# Replacements in a nanobody against a DUF3303 protein

A lone glutamate sits among the lysines and arginines of this binding site, where a helical surface meets a stretch of strand. The target is a DUF3303 domain-containing protein from a Deltaproteobacteria bacterium, and the binder is a nanobody with three binding loops, CDR1 to CDR3. All structures and outcomes here are predicted by computation, and none has been measured.

Target sequence: MLFHIQATHSYETCLANDPEKKKILRDALKSAEQKGVKIHNLVSSRPAHTLWMIVEAETFEAIDEMFEPIRAMTDAVINPVMALPAS

Starting nanobody: QVQLQESGGGLVQAGGSLRLSCAASGTIDDVLRTGWYRQAPGKERELVASITDYGTTEYADSVKGRFTISRDNAKNTVYLQMNSLKPEDTAVYYCAVLLLREGPYFSVRTYWGQGTQVTVSS

Modelled complex:
């Protein structure tokens, strides 16, 4: 099942100059596949304080577990999505 | 910058075996996943097998039980052992690395090798 994730962090939780918070996020992203969340794409915008991901997981619970270490640092919007046929 | 070099392809009779290697060089910290993909003439590129930094593997249904992906972290090399080869396994095989990039902000980027031909004759 495919999901789109938009995760926004507030100005109080800005990651750009916080090595400790960046490490927590890096570790969560690196461990995602151990938790059953396959990352297909990830991009971010520093001016928007936002990252976007396309991920694949069998359950929403897997995504919730992936976010556990970063839950206090981000507001996430998570939607189930489908790939449209290319032709 | 990451560079990938595939090797181990060639011509083999049906039922035979080959071992593909993908050696990575350059800045290879924060690899999320390394995978083998293949593309037969006139077909789209498809995932064959992948392995994460933590050793979690995934296989296409068509190769389960015949192919094994493994990783040698000391050599920054990923292997695809291909057994019981069939003519339908004939394709160009590509190594790909999904890298977590850390700059002012995070992103992921896929790096591709140049491919190695595998031909399975009946």
């Amino acid at each position: 099942m495919l999901f789109h994730i938009q995760a926004t962090h507030s100005y109080e939780t800005c990651l750009a100059n916080d090595p400790e918070k960046k490490k927590i996020l890096r570790d969560a992203l690196k461990s995602a596949e151990q938790k059953g969340v396959k990352i297909h794409n990830l991009v971010s915008s520093r001016p928007a304080h936002t990252l976007w991901m396309i991920v694949e997981a069998e359950t929403f619970e897997a995504i919730d577990e992936m976010f556990e270490p970063i839950r206090a640092m981000t507001d996430a919007v998570i939607n189930p999505v489908m790939a449209l046929p290319a032709s | 910058q990451v560079q990938l070099q595939e090797s181990g392809g060639g011509l083999v009779q049906a039922g035979g075996s080959l071992r593909l290697s993908c050696a990575a060089s350059g800045t290879i910290d924060d690899v999320l996943r390394t995978g083998w993909y293949r593309q037969a003439p006139g077909k789209e590129r498809e995932l064959v097998a992948s392995i994460t930094d933590y050793g979690t593997t995934e296989y296409a249904d068509s190769v389960k039980g015949r192919f094994t992906i493994s990783r040698d972290n000391a050599k920054n090399t990923v292997y695809l052992q291909m057994n019981s080869l069939k003519p339908e396994d004939t394709a160009v095989y590509y190594c790909a690395v999904l890298l977590l990039r850390e700059g002012p902000y995070f992103s992921v980027r896929t790096y591709w090798g140049q491919g190695t031909q595998v031909t399975v004759s009946s």

Numbering is sequential along each chain and follows no antibody scheme. Every replacement is in the binder, and each round is built on and compared with the best design so far.

## Round 1: tyrosine 54 to phenylalanine, leucine 100 to phenylalanine

What does phenylalanine do in CDR2 and CDR3?

Prediction: Predicted affinity falls sharply. In the starting design, binder Tyr54 lies against target Lys30, Ser31 and Gln34, while Leu100 rests on target Arg26 and Leu29. The variant has no reliable pose, so neither replacement can be singled out.

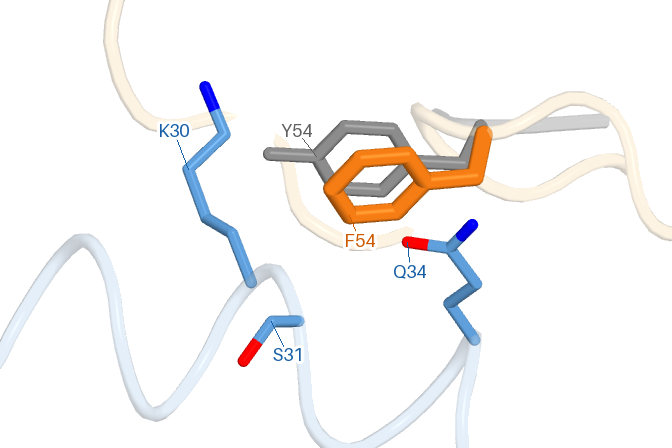
Tyrosine 54 to phenylalanine beside target Lys30, Ser31 and Gln34, with the old side chain gray, the new one orange and target residues blue. In every panel, a dashed line is a polar contact in that particular model; the discussion ignores those that don't recur across predictions.

## Round 2: arginine 33 to asparagine

How does a short, neutral side chain fare here in CDR1?

Prediction: It is expected to reduce affinity. Binder Arg33 forms a salt bridge with target Glu33 and a hydrogen bond to the backbone of target Ile39, despite lying near the positive Lys38. The variant cannot be placed confidently, but asparagine probably lacks the reach and charge for this job.

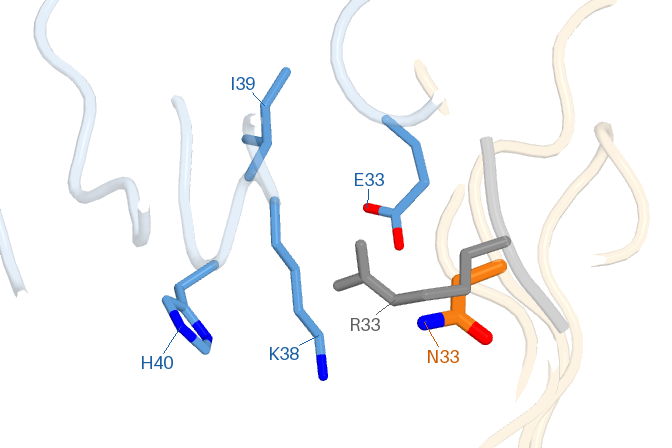
Arginine 33 to asparagine, with target Glu33, Lys38, Ile39 and His40.

## Round 3: tyrosine 54 to tryptophan, valine 108 to phenylalanine

What happens when both side chains grow?

Prediction: A large fall in predicted affinity follows. Binder Val108 in CDR3 sits against target Asn41 and Leu42 and pairs its backbone with Leu42. A ring might crowd that pairing, but there is no dependable pose, and tryptophan beside the target helix could also be responsible.

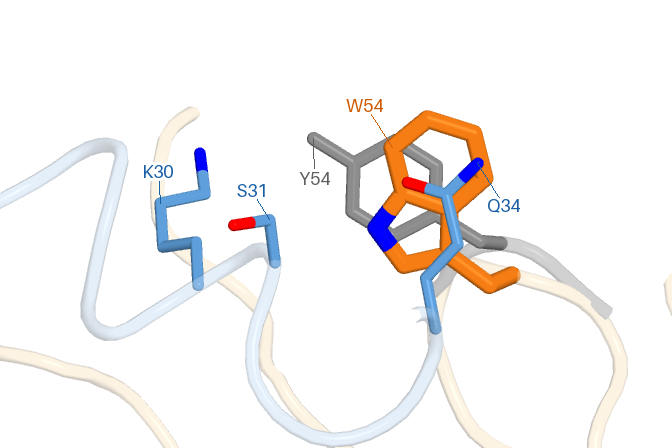
Tyrosine 54 to tryptophan, with target Lys30, Ser31 and Gln34.

## Round 4: tyrosine 54 to glycine

What if this side chain is removed altogether?

Prediction: Predicted affinity is essentially unchanged, and the starting design stays. Glycine only grazes target Gln34, giving up the ring's packing along the helix, while binder Asp30 gains contact with target Arg26. The tyrosine appears dispensable despite its contacts.

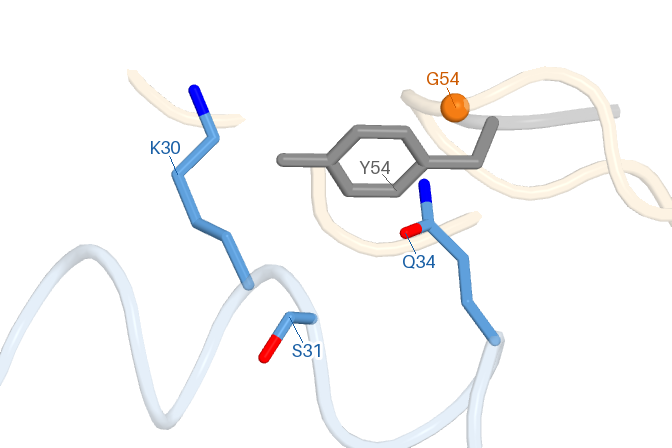
Tyrosine 54 to glycine, with target Lys30, Ser31 and Gln34.

## Round 5: leucine 32 to lysine, valine 108 to proline

How does the interface respond to lysine in CDR1 and proline in CDR3?

Prediction: The pair is expected to reduce affinity greatly. No trustworthy pose emerges, and both replacements are suspect. Binder Leu32 leans on target Lys30, which a new lysine could repel. Proline lacks a backbone NH and could disrupt the pairing with target Leu42.

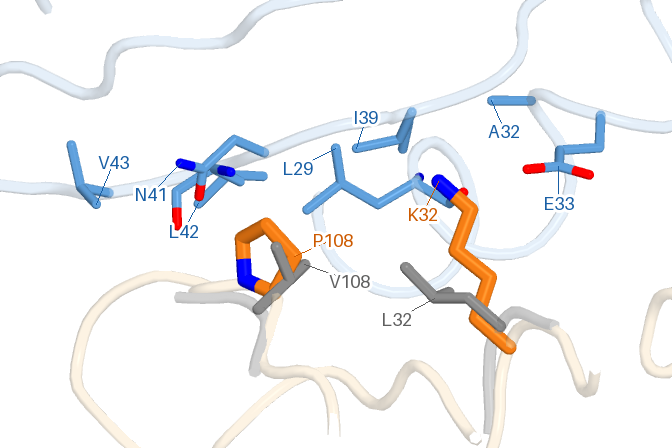
Valine 108 to proline and leucine 32 to lysine, overlaid on the earlier design's pose near target Leu29, Glu33, Asn41 and Leu42.

## Round 6: proline 104 to tryptophan, valine 108 to methionine

What comes of two larger side chains in CDR3?

Prediction: Predicted affinity falls. Binder Pro104 only brushes the target, whereas tryptophan settles against target Ala16 and Arg46 and its backbone bonds to Lys22. Met108 keeps the pairing with target Leu42 and extends to Ile39 and His40. These added contacts do not explain the decline.

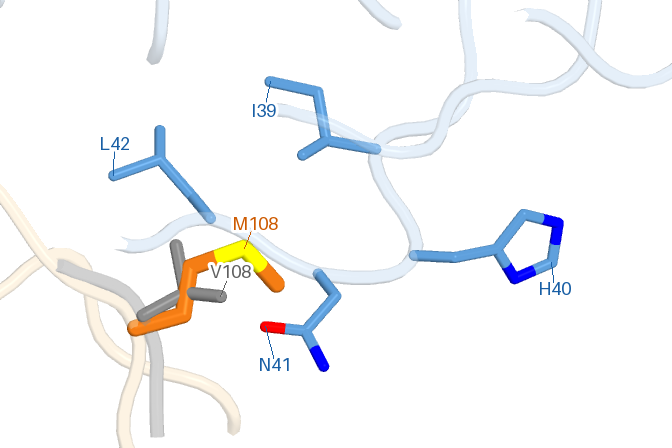
Valine 108 to methionine, with target Ile39, His40, Asn41 and Leu42.

## Round 7: threonine 56 to proline, valine 108 to leucine

Where do proline in CDR2 and leucine in CDR3 lead?

Prediction: They are expected to reduce affinity. Binder Leu108 still touches target Asn41 and Leu42 but loses the backbone hydrogen bond, perhaps because leucine favors a strand shape less than valine does. Pro56 skims target Glu33, where threonine has no steady contact, and binder Tyr54 leaves target Ser31. Either replacement could contribute.

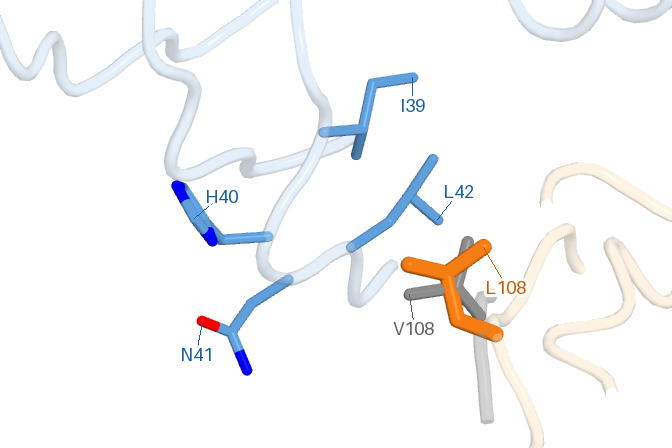
Valine 108 to leucine, with target Ile39, His40, Asn41 and Leu42.

## Round 8: arginine 33 to tyrosine, tyrosine 54 to methionine

What follows from changing CDR1 and CDR2 together?

Prediction: Predicted affinity falls. Binder Tyr33 lies against target Lys38 but has neither arginine's salt bridge to Glu33 nor its bond to Ile39. Met54 contacts target Glu33 and Gln34 and makes a backbone hydrogen bond to Glu33. Given round 2, losing the arginine is the likelier cause.

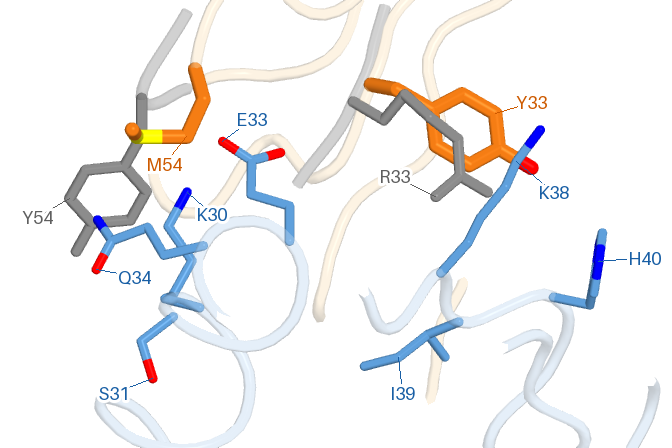
Arginine 33 to tyrosine and tyrosine 54 to methionine, with target Lys30, Glu33, Gln34, Lys38 and Ile39.

## Round 9: tyrosine 54 to isoleucine, leucine 100 to lysine, proline 104 to asparagine, serine 107 to tryptophan

How do these replacements fare as a group?

Prediction: Predicted affinity falls steeply, and the pose is uncertain. Binder Lys100 would bring positive charge to a spot beside target Arg26 and the nonpolar Leu29. Trp107 would add bulk where serine just reaches target Leu42 and Val43. Both are plausible problems, but the four replacements cannot be separated.

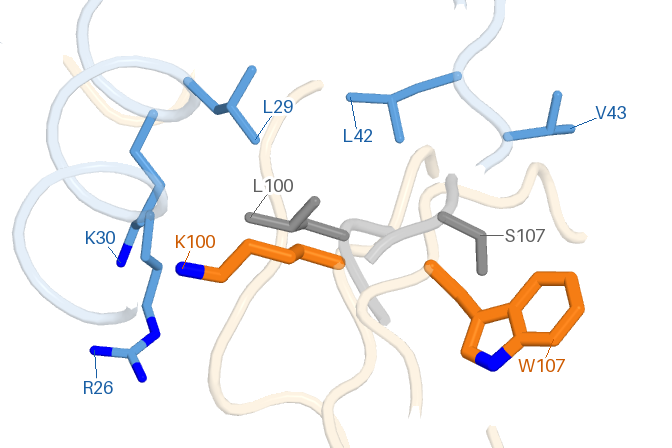
Serine 107 to tryptophan and leucine 100 to lysine, overlaid on the earlier design's pose near target Arg26, Leu29, Leu42 and Val43.

## Round 10: proline 104 to tryptophan

What does this CDR3 replacement do alone?

Prediction: Predicted affinity holds about level, so proline stays. The tryptophan rests on target Arg46, which proline scarcely touches, without evident benefit. This points to methionine 108, or the combination, as the trouble in round 6.

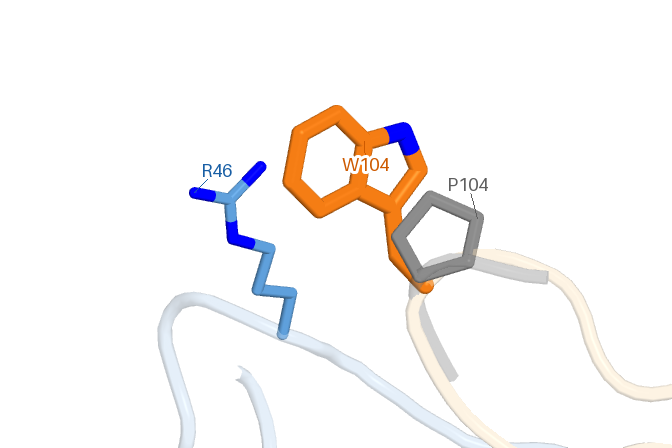
Proline 104 to tryptophan, with target Arg46.

## Round 11: glycine 103 to glutamate

What is the effect of another negative charge in CDR3?

Prediction: It is expected to enhance affinity, and this becomes the best design so far. Glycine offers only a backbone hydrogen bond to target Lys22, while glutamate forms salt bridges with both Lys22 and Arg46. Matching these positive charges probably drives the gain.

The surrounding loop adjusts too. Binder Glu102 shifts its packing from target Lys22 to Arg26, the backbone of Pro104 bonds to target Arg46, and Phe106 pairs its backbone with that of target Ser44.

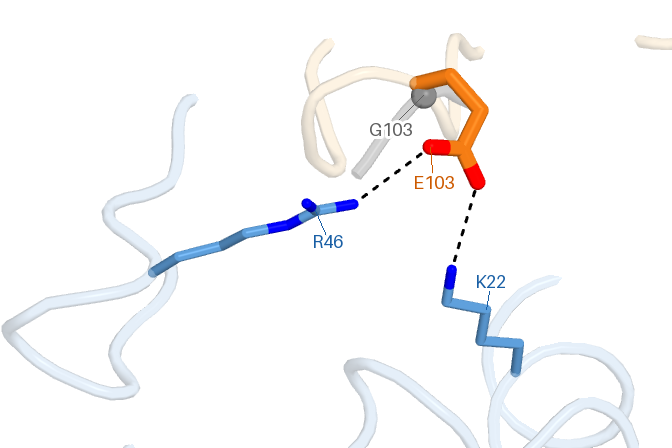
Glycine 103 to glutamate, with target Lys22 and Arg46.

## Round 12: aspartate 30 to asparagine, valine 108 to threonine

What do two replacements that preserve shape do?

Prediction: Predicted affinity rises, and both are carried forward. Binder Thr108 keeps the backbone pairing with target Leu42 and adds hydrogen bonds to Asn41 and the Leu42 backbone. Threonine is branched like valine but carries a hydroxyl, which seems to suit this polar strand edge. Binder Asn30 stays against target Arg26 but loses the salt bridge to Lys30. The contacts favor threonine as the source of the gain, though neither replacement is tested alone.

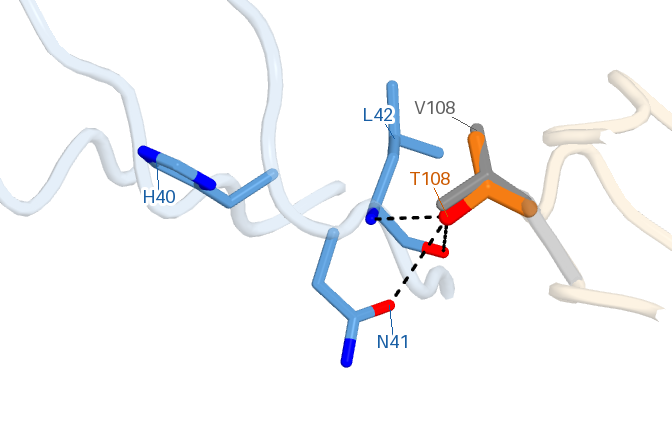
Valine 108 to threonine, with target His40, Asn41 and Leu42.

## Round 13: tyrosine 54 to glycine, phenylalanine 106 to tryptophan

What if CDR2 loses a ring while CDR3 gets a bigger one?

Prediction: Predicted affinity hardly moves, and neither replacement is kept. Binder Phe106 nestles among target Lys22, Leu25, Arg26 and Leu29. Tryptophan retains these contacts and the bonds to Ser44, and also reaches Leu15 and Leu51. Gly54 again gives up most contact with the helix. The larger ring appears to fit, with no net gain in this pairing.

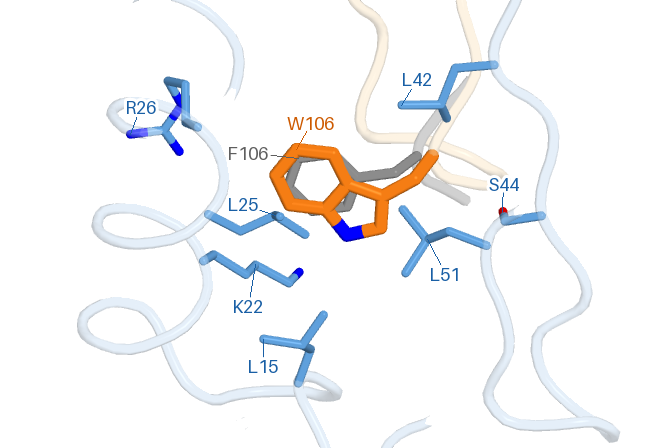
Phenylalanine 106 to tryptophan, with target Leu15, Lys22, Leu25, Arg26 and Leu51.

## Round 14: leucine 100 to isoleucine, proline 104 to phenylalanine

How does CDR3 take these nonpolar replacements?

Prediction: They are expected to reduce affinity. Binder Ile100 keeps target Leu29 but loses Arg26, and Phe104, like proline, only grazes target Arg46. Binder Tyr105 gains contact with target Leu15 and Leu51, but the Glu103 salt bridge to target Lys22 and the backbone pairing of Phe106 with target Ser44 disappear. Either replacement may have shifted the loop.

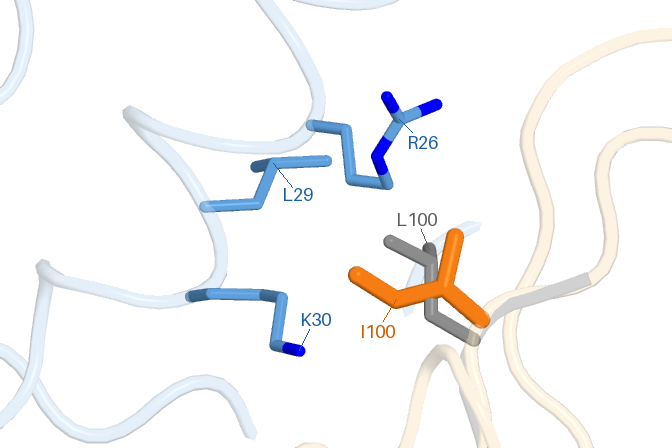
Leucine 100 to isoleucine, with target Arg26, Leu29 and Lys30.

## Round 15: threonine 56 to isoleucine, threonine 108 to glutamate

What happens when both threonines are exchanged?

Prediction: Predicted affinity falls a long way, and no convincing pose remains. Binder Thr56 has only slight contact with target Glu33 and Gln34, whereas Thr108 hydrogen-bonds to Asn41 and Leu42. A long, charged glutamate probably cannot reproduce that close fit, although isoleucine may share the blame.

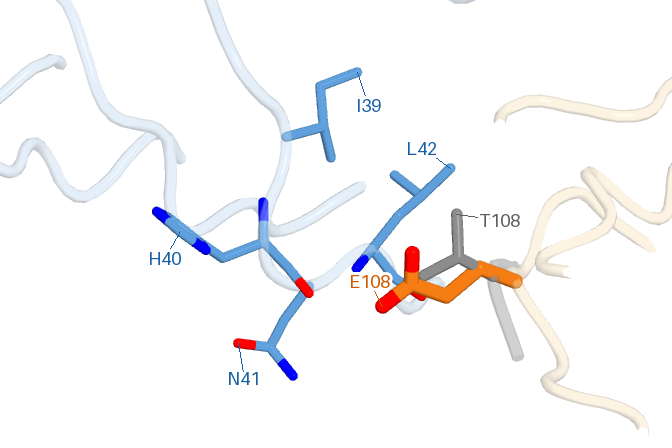
Threonine 108 to glutamate, with target Ile39, His40, Asn41 and Leu42.

## Round 16: tyrosine 54 to glutamine, threonine 56 to valine, leucine 98 to phenylalanine, phenylalanine 106 to tryptophan

What is the joint effect of these CDR2 and CDR3 replacements?

Prediction: Together they are expected to enhance affinity, and all four enter the best design so far. Binder Val56 now sits against target Glu33 and Gln34, and Phe98 against target Ile39 and His40, where the old side chains barely reach. Trp106 adds target Leu51 to the contacts of phenylalanine.

Meanwhile, binder Gln54 only skims the helix, and Asn30, Leu100 and Glu102 stop packing against target Arg26. Fuller packing at 56, 98 and 106 may outweigh these losses, but no single replacement can take the credit.

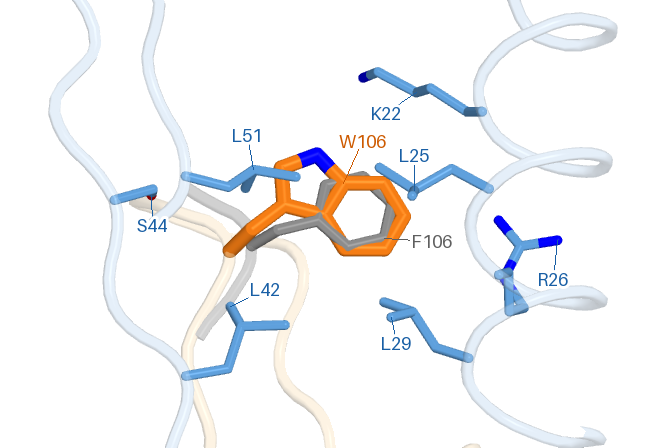
Phenylalanine 106 to tryptophan, with target Lys22, Leu25, Arg26, Leu29 and Leu51.

## Round 17: threonine 52 to serine

What does removing a methyl group in CDR2 do?

Prediction: Predicted affinity stays about the same, and threonine is retained. Both side chains touch target Glu33, so the methyl seems to matter little. Binder Gln54 gains contact with target Gln34, and binder Glu58 is no longer close to target Glu33, without an overall benefit.

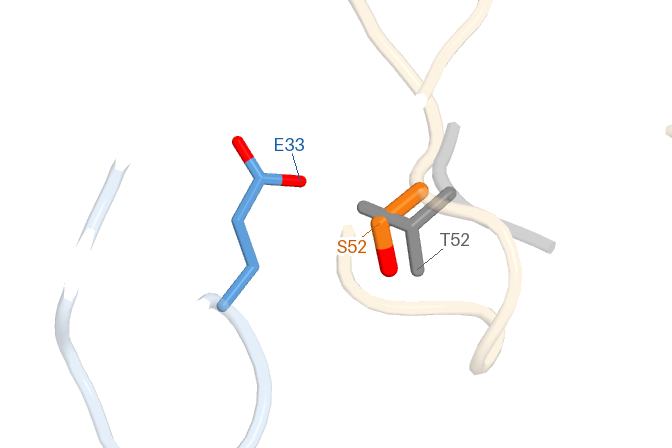
Threonine 52 to serine, with target Glu33.

## The resulting design

The best design overall comes from round 16 and carries Asn30, Gln54, Val56, Phe98, Glu103, Trp106 and Thr108. Its predicted affinity is far above that of the start, and its modelled interface is moderately confident.

Final nanobody: QVQLQESGGGLVQAGGSLRLSCAASGTIDNVLRTGWYRQAPGKERELVASITDQGVTEYADSVKGRFTISRDNAKNTVYLQMNSLKPEDTAVYYCAVFLLREEPYWSTRTYWGQGTQVTVSS

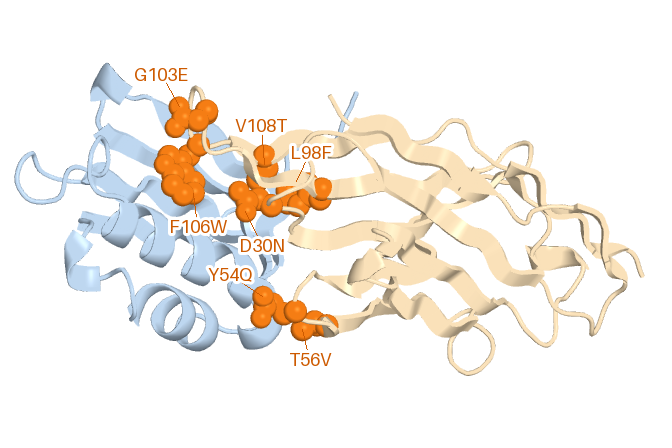
The final complex, with the target pale blue, the binder pale orange and side chains that differ from the start as orange spheres.

## What does this target want from a binder?

The predictions favor negative charge facing the target's basic residues. Binder Glu103, the only gain traced to one replacement, bridges target Lys22 and Arg46. Binder Glu102, Asp53 and Glu58 pair with target Arg26, Lys30 and Lys38, respectively. The target's Glu33 calls for the opposite charge, supplied by binder Arg33.

They also favor a large aromatic at binder position 106, against target Leu25 and Leu29, and a small branched residue at 108, preferably threonine, with backbone bonds to target Ser44 and Leu42. Binder Phe98 and Val56 add packing as part of a favorable group, while positions 52 and 54 can tolerate smaller side chains.

The predictions argue against giving up binder Arg33. They also discourage long or bulky side chains or proline at 108, replacing Leu100, and adding lysine near the basic helix, although each of those is tested only alongside other replacements.